A leucine at the very end of the target's chain was the most distinctive residue of this site, lying beside a stretch of β-strands rich in aromatic side chains. The target was the 50S ribosome-binding protein YggL from Hymenobacter, or possibly one domain of it. All structures were computer models, and all effects on binding were predicted by scoring them, not measured.

Target sequence: MKKRLRKKLRLREFKTRQWWMNCKFHPGLTEGRADEVKEIFSAFANAQGLFVFRAGSAEGYAFILDGSQHYKTPTEEQRLILTSFLQSLPEVASIEDKGLGYL

Starting design, a 70-residue minibinder: MSQNEWFEWLFEALDEFDEEDLKRMIKVLKRYKRLYEEDKDDPDSEEAIKRLEELIKKAEKVLEEKKAAQ

Co-folded model of the target and the binder:
Amino acid sequence: MKKRLRKKLRLREFKTRQWWMNCKFHPGLTEGRADEVKEIFSAFANAQGLFVFRAGSAEGYAFILDGSQHYKTPTEEQRLILTSFLQSLPEVASIEDKGLGYL
Amino acid sequence: MSQNEWFEWLFEALDEFDEEDLKRMIKVLKRYKRLYEEDKDDPDSEEAIKRLEELIKKAEKVLEEKKAAQ
């Protein structure tokens, strides 16, 4: 496969990466409130052009942020904006940035 | 994060995705598998295809379990 095609299809050296981050909520958060926080964060990330996959519960969520629909890796600026936003939410006790990964 | 660490984490996390996210994840995984299948000259494609097949199989199993629980 030629380099131009690999670049167009985002293969090998041109693969887009996903961003994985975890958050923990303060103890005692209800499932309903945790779901609201999940949706608030997801909507904010969607506004940045990122899909969000969410795994978790009232104790916390793992988020995978993916820009592959637009052939983009989440930028460092986007990651800072999104981390700051999530940290600003009163329900969030801590955040762990797990970094970028590949499918 | 290494691709092996990413694979292991995602493999475990699939149990905790909601049904809608799981459906979207399956579509994404199948798309990447197809792209690797088209890239026969890439020495990494065979291993990537194996990892993606394992993730897809588990994701589909979890999806069916969630549907059966409704």
């Amino acid at each position: 496969m030629k380099k131009r095609l690999r670049k167009k299809l985002r293969l090998r050296e041109f693969k887009t990466r996903q961003w994985w981050m975890n958050c923990k909520f303060h103890p005692g958060l209800t499932e309903g409130r945790a779901d609201e926080v999940k949706e608030i964060f997801s909507a904010f990330a969607n506004a940045q052009g990122l899909f969000v996959f969410r795994a978790g519960s009232a104790e916390g969520y793992a988020f995978i942020l993916d820009g592959s629909q637009h052939y983009k890796t989440p930028t460092e600026e986007q990651r800072l904006i999104l981390t700051s936003f999530l940290q600003s939410l009163p329900e969030v006790a801590s955040i762990e940035d797990k970094g970028l990964g590949y499918l | 994060m290494s691709q092996n660490e990413w694979f292991e984490w995602l493999f475990e996390a699939l149990d905790e995705f909601d049904e809608e996210d799981l459906k979207r994840m399956i579509k994404v995984l199948k798309r990447y598998k197809r792209l690797y299948e088209e890239d026969k000259d890439d020495p990494d494609s065979e291993e990537a295809i194996k990892r993606l097949e394992e993730l897809i199989k588990k994701a589909e199993k979890v999806l069916e379990e969630k549907k059966a629980a409704q």

The binder's first helix lay against target Q18, W20 and I64. The following loop and second helix crossed target F51, F53 and R54 and ran past that terminal leucine, L103, and an acidic loop met target R12. Each round altered the incumbent, the best design up to that point. Residues below are the binder's unless marked as the target's.

## Round 1: F17W/R24Q/Y36L

For F17W/R24Q/Y36L, the predicted outcome was a large loss of affinity. F17 had rested against target F53, R54 and A55, R24 against target F51, and Y36 had hydrogen-bonded to target K15 and the L103 backbone. The variant could not be placed reliably. Tryptophan may have been too bulky, and leucine lacks tyrosine's hydroxyl, but the effects were inseparable.

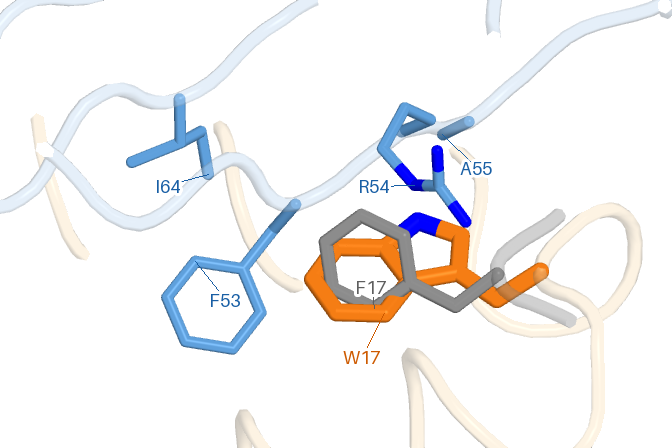
F17W laid onto the earlier design's pose, with the old side chain gray, the new one orange, and target F53, R54, A55 and I64 blue. Dashes in these pictures mark polar contacts in a single prediction; the text follows the consensus of the predictions, so the two can differ.

## Round 2: W6Y/R24M/D41E

Benchmarked against the incumbent, W6Y/R24M/D41E ranked far higher for predicted binding. Y6 kept most of tryptophan's neighbors, traded a hydrogen bond to the target Y102 backbone for one to target Q18, and reached target L103. R24 had held a positive charge near target R54, whereas neutral M24 spread across target F51, F53 and Q69, plausibly a better match for that aromatic surface. E41 hydrogen-bonded to the backbone of target M1, which D41 had only brushed. No replacement could be credited alone, and all three were carried forward.

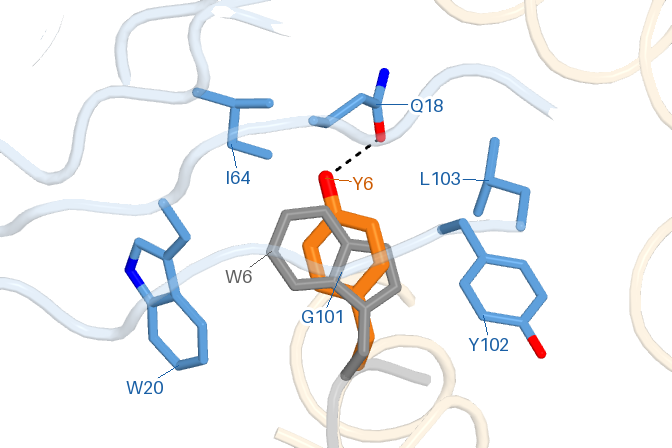
W6Y among target Q18, W20, I64, G101, Y102 and L103.

## Round 3: Y6Q/E16L/F17L

The Y6Q/E16L/F17L variant's modeled grip was far looser than before. It removed the Y6 ring from around target Q18 and I64, the F17 ring from target F53, and the glutamate beside target A55. No dependable complex emerged, perhaps because two aromatic contacts went at once.

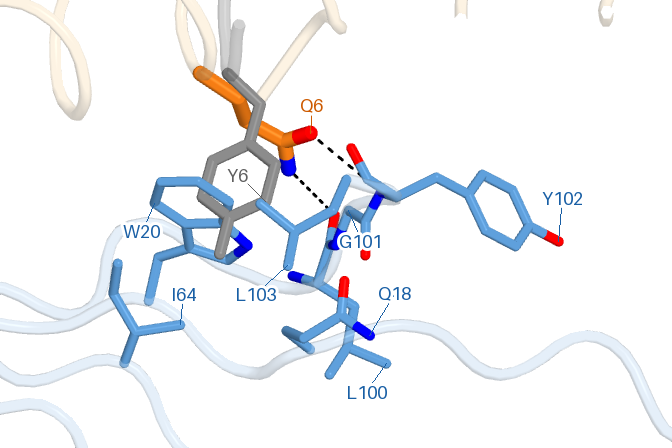
Y6Q with target Q18, W20, I64 and L100 through L103.

## Round 4: F17V/D21Y/M24L

When F17V/D21Y/M24L was modeled, the complex was strongly destabilized. All three original residues had touched target F53, and D21 had also made a salt bridge and a backbone hydrogen bond with target R54. Tyrosine cannot supply that charge, and valine covers less surface than phenylalanine. Either could have mattered, but the new arrangement was too uncertain to interpret.

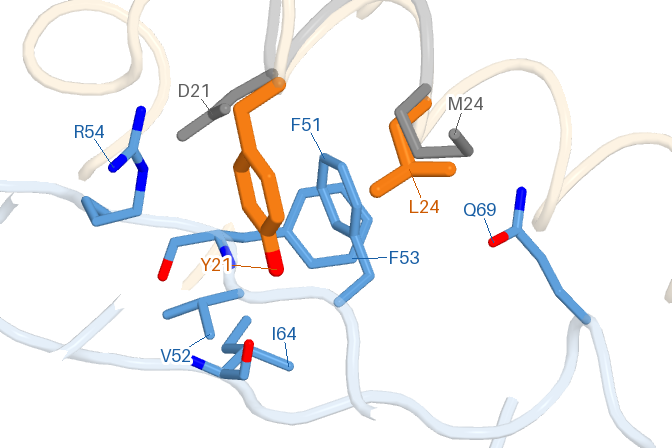
D21Y/M24L laid onto the earlier pose, beside target F51, F53, R54 and Q69.

## Round 5: L10I

Scored against the incumbent, L10I was predicted to bind far worse. L10 had only grazed target I64 and L103, and the variant had no trustworthy binding position, so contacts did not explain the loss. Isoleucine branches next to the backbone and may have disturbed the first helix or its packing.

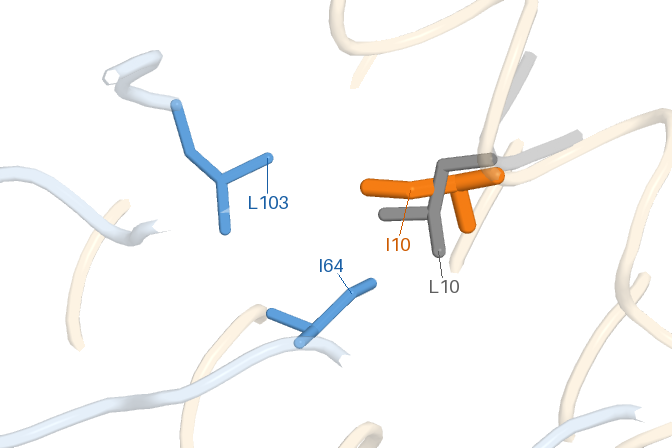
L10I laid onto the earlier pose, near target I64 and L103.

## Round 6: M24L/D39Y/E41F

The prediction for M24L/D39Y/E41F was a steep drop in affinity. D39 had formed a salt bridge with target R12, E41 had bonded to the target M1 backbone, and M24 had covered target F51 and F53. The model found no reliable placement. Uncharged rings probably suited the target's basic N-terminal segment poorly, though M24L may have contributed.

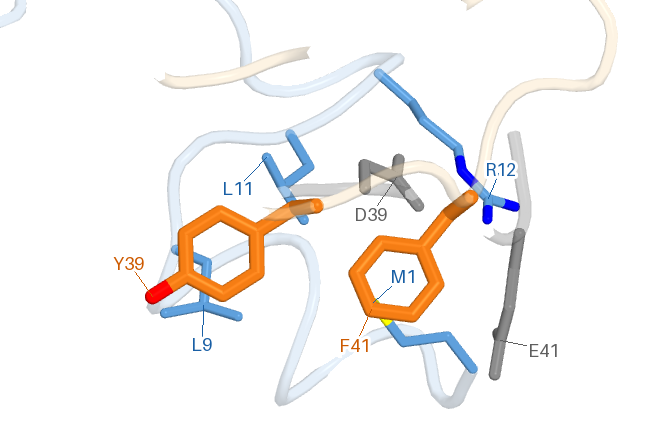
D39Y/E41F laid onto the earlier pose, with target M1, L9, L11 and R12.

## Round 7: D44E

D44E ranked above the incumbent for predicted binding. D44, in the third helix, had made no lasting contact with the target, and the longer glutamate just reached target Y102. So light a touch hardly explained the gain; glutamate's greater preference for helices may have helped. The replacement was kept.

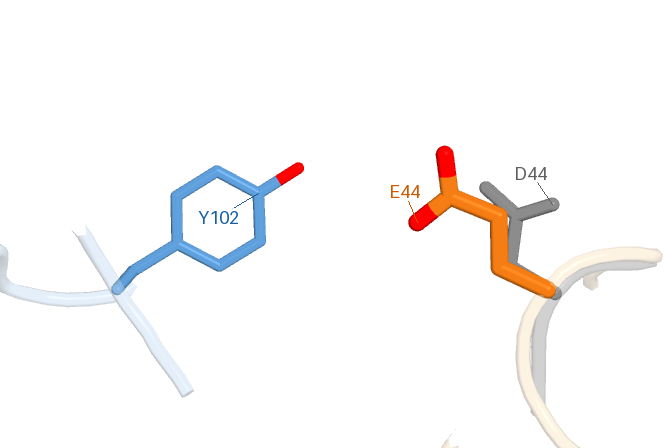
D44E near target Y102.

## Round 8: E19I/E20K/K57A

The computed grip of E19I/E20K/K57A was tighter than before. Positions 19 and 57 stayed clear of the target. K20, unlike E20, lay against target F51, although it brought a positive charge close to target R54. Its hydrocarbon stem may have gained more than the repulsion cost, but changes within the binder could also have been responsible. All three replacements joined the incumbent.

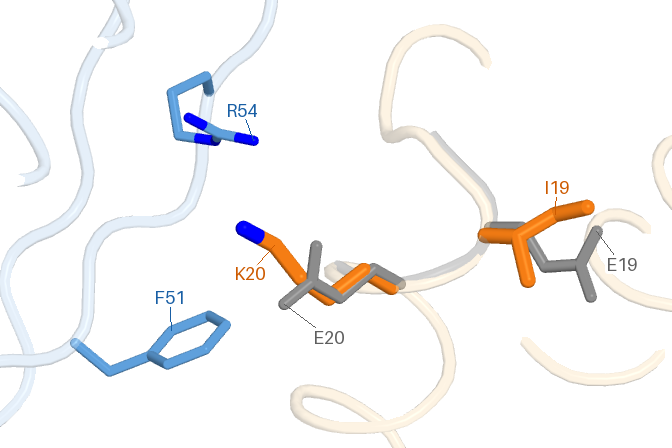
E19I/E20K with target F51 and R54.

## Round 9: A13W/E16Y/L35V

Modeling A13W/E16Y/L35V gave a much less stable complex. Where A13 had skimmed target A55, tryptophan pressed against target W20, A55 and A62. Y16 retained contact with target A55 and G56, while V35 largely lost leucine's hold on target L11. Elsewhere, Y6 left target I64 and D18 lost its salt bridge to target R54, suggesting that added bulk had displaced useful contacts.

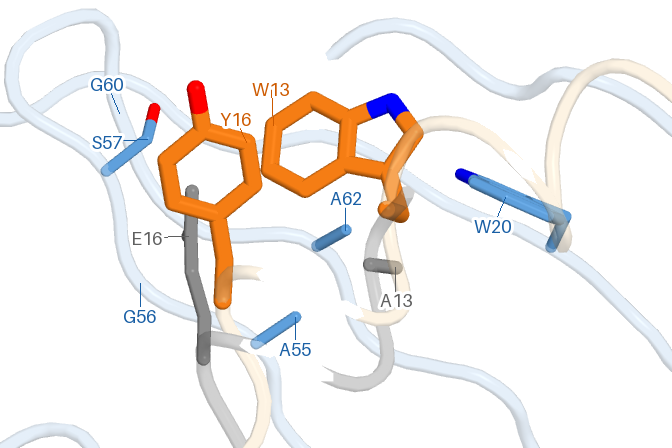
A13W/E16Y with target W20, A55, G56, S57, G60 and A62.

## Round 10: V28E/L35K/Y36H

V28E/L35K/Y36H was judged a far worse binder than the incumbent in the prediction. E28 put a charge against target F53, which valine had touched lightly. K35 kept leucine's contact with target L11 and added target L9 and a hydrogen bond to the target L103 backbone. H36 lay against target Y102, giving up tyrosine's bonds to target K15 and L103. The D18 salt bridge to target R54 also broke. The new contacts apparently fell short of compensating.

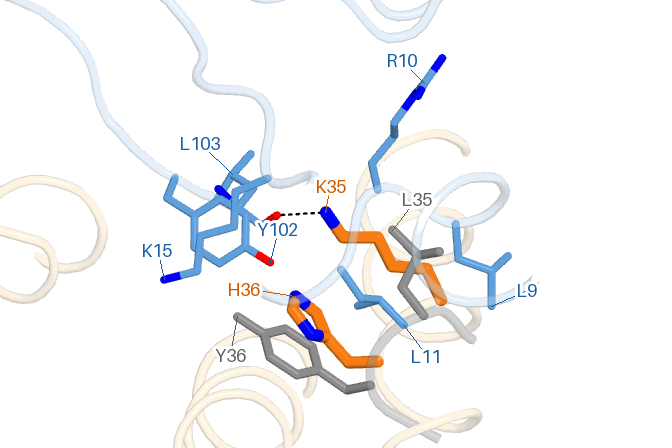
L35K/Y36H with target L9, R10, L11, K15, Y102 and L103.

## Round 11: Q3M/D21A/M24H

For Q3M/D21A/M24H, the predicted outcome was a loss of affinity. M3 touched target Y102 and L103 but lacked glutamine's hydrogen bond to the latter's backbone. H24 stayed on target F51 and F53 and bonded to target D66. A21 also met both rings, but surrendered all of aspartate's interactions with target R54, and D18 lost its bridge there too. Leaving that arginine without its acidic partners was a plausible cause.

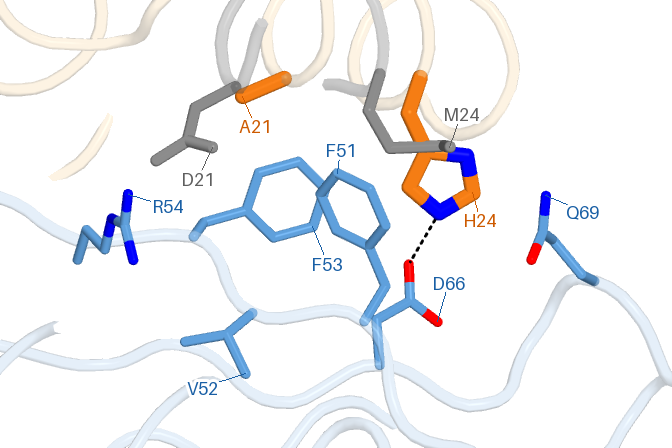
D21A/M24H with target F51 through R54, D66 and Q69.

## Round 12: A13P/K20L/M25Q

Set against the incumbent, A13P/K20L/M25Q ranked far lower for computed binding. A13 had been close to target A55, K20 against target F51 and M25 against target F53. The variant's placement was unresolved. Proline probably disrupted the first helix, and polar glutamine may have been a poor partner for the target's ring.

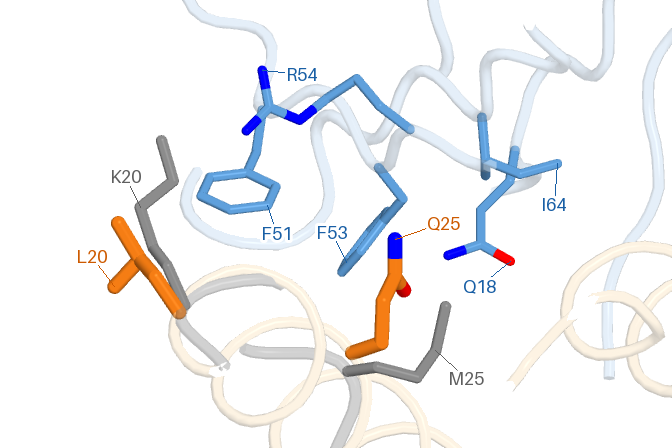
K20L/M25Q laid onto the earlier pose, with target Q18, F51, F53, R54 and I64.

## Round 13: M25I/R31L/E44F

M25I/R31L/E44F was expected to hold the target far more loosely. R31 had hydrogen-bonded to both the side chain and backbone of target S68, which a leucine side chain cannot do. The round also replaced flexible M25 at target F53 and the glutamate near target Y102. Without a credible modeled complex, the cause stayed open.

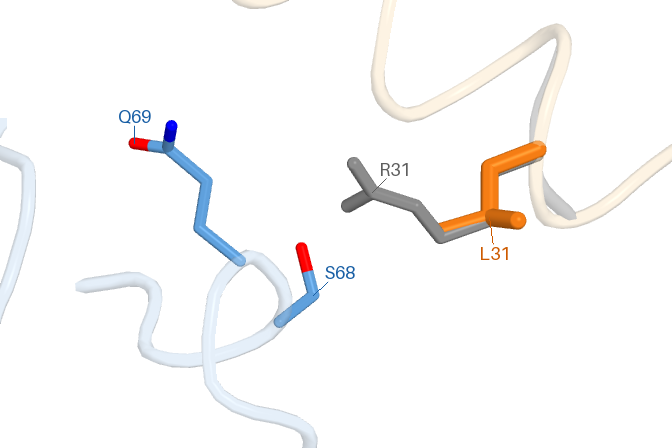
R31L laid onto the earlier pose, beside target S68 and Q69.

## Round 14: E5A/M24S/V28A

With E5A/M24S/V28A, the modeled complex was greatly destabilized. E5 had been at the fringe of target W20 and K98, while M24 and V28 had both bordered target F53. No binding position was well defined. Shrinking both may have left that ring poorly covered.

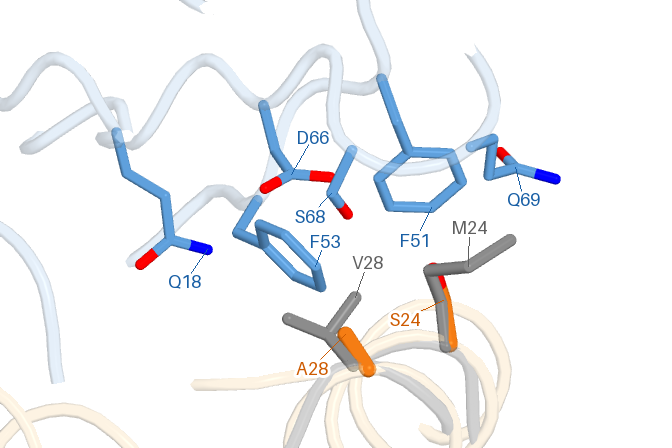
M24S/V28A laid onto the earlier pose, with target Q18, F51, F53, D66, S68 and Q69.

## Round 15: F11Y

Scored against the incumbent, F11Y had roughly equivalent predicted binding. Neither ring made steady contact with the target, so the extra hydroxyl presumably had little to affect. R31 settled against target S68, but the incumbent was retained.

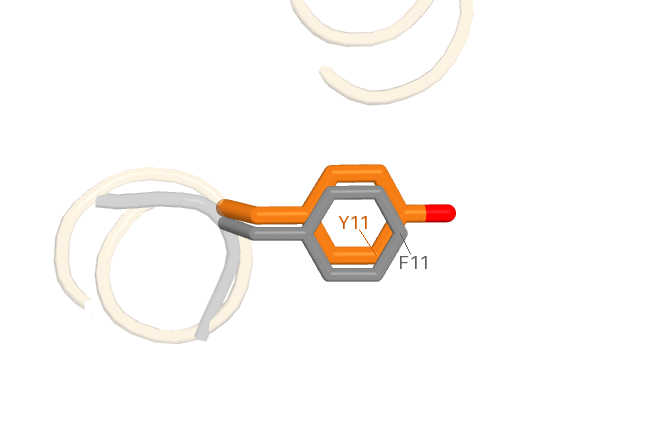
F11Y, with no target residue close enough to be drawn.

## Round 16: V28A

The prediction for V28A alone was a large loss of affinity. Valine had lightly touched target Q18, F53, D66 and S68, and alanine brushed only F53. D21 and M24 also came away from that ring, and E16 lost its hydrogen bond to the target G56 backbone, although E44 gained a salt bridge to target K15. Valine thus seemed to be a spacer that kept its neighbors seated, and its removal could have sufficed for the loss in round 14.

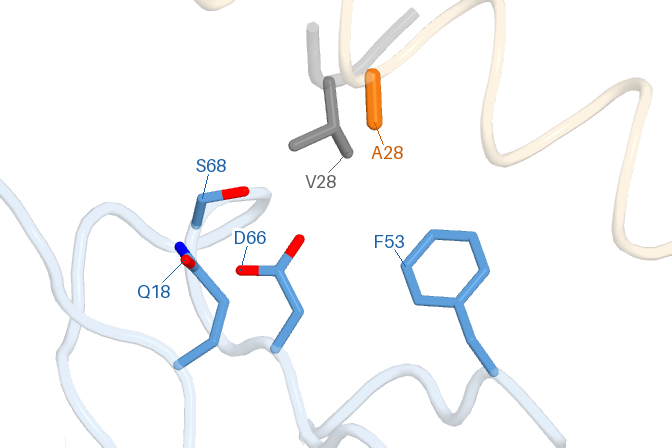
V28A with target Q18, F53, D66 and S68.

## Round 17: F17L

F17L ranked below the incumbent for predicted binding. Leucine still met target F53 and A55 but no longer lay against target R54. A flat ring probably fitted along the arginine better. The loss was milder than in round 3, implying that Y6Q or E16L had added to that one.

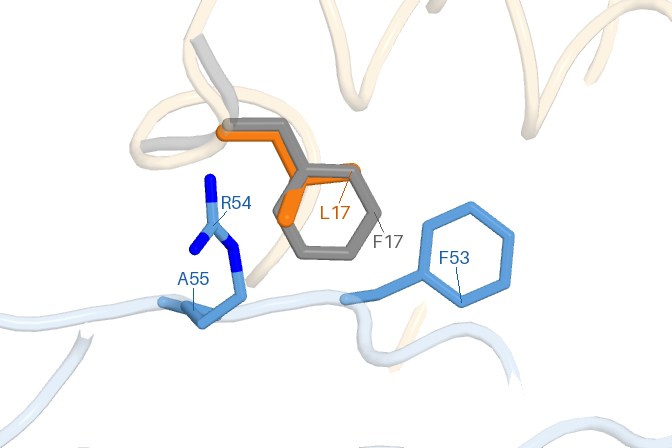
F17L with target F53, R54 and A55.

## The resulting design

The best design came from round 8 and carried W6Y/E19I/E20K/R24M/D41E/D44E/K57A. Its predicted binding was far better than the starting design's, and its interface was modeled with confidence.

Final sequence: MSQNEYFEWLFEALDEFDIKDLKMMIKVLKRYKRLYEEDKEDPESEEAIKRLEELIAKAEKVLEEKKAAQ

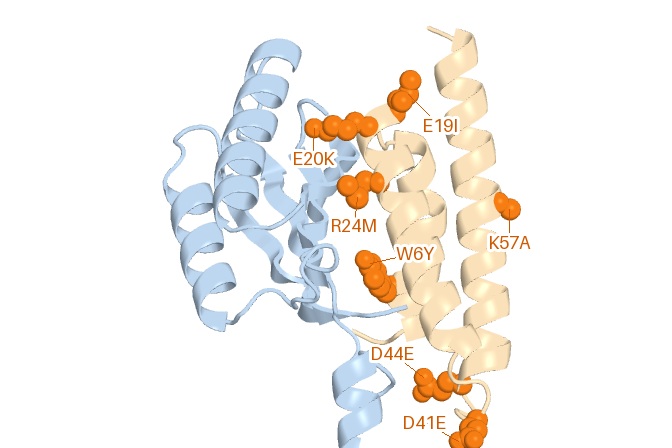
The whole final complex, with the target pale blue, the binder pale orange and the side chains that differ from the start as orange spheres.

The predictions favored nonpolar cover for target F51 and F53, supplied by F17, M24, M25 and V28, with acidic D18 and D21 beside target R54. Aromatic Y6 and W9 covered the strands around target Q18, W20 and I64. Target L103 took packing from Y6, L29, Y32, Y36 and L52, and backbone hydrogen bonds from Q3 and Y36. At the edges, R31 bonded to target S68, L35 met target L11, and acidic D39 and D42 paired with target R12.

Single replacements gave the firmest guidance, favoring leucine over isoleucine at 10, phenylalanine over leucine at 17, valine over alanine at 28 and glutamate over aspartate at 44. Combined replacements argued more tentatively against bulk or proline at 13, removing the acids at 21 and 39, and giving up the hydrogen bonds of R31 or Y36. The predictions also favored caution with lightly touching residues, since small changes at L10 and V28 each carried a large computed cost.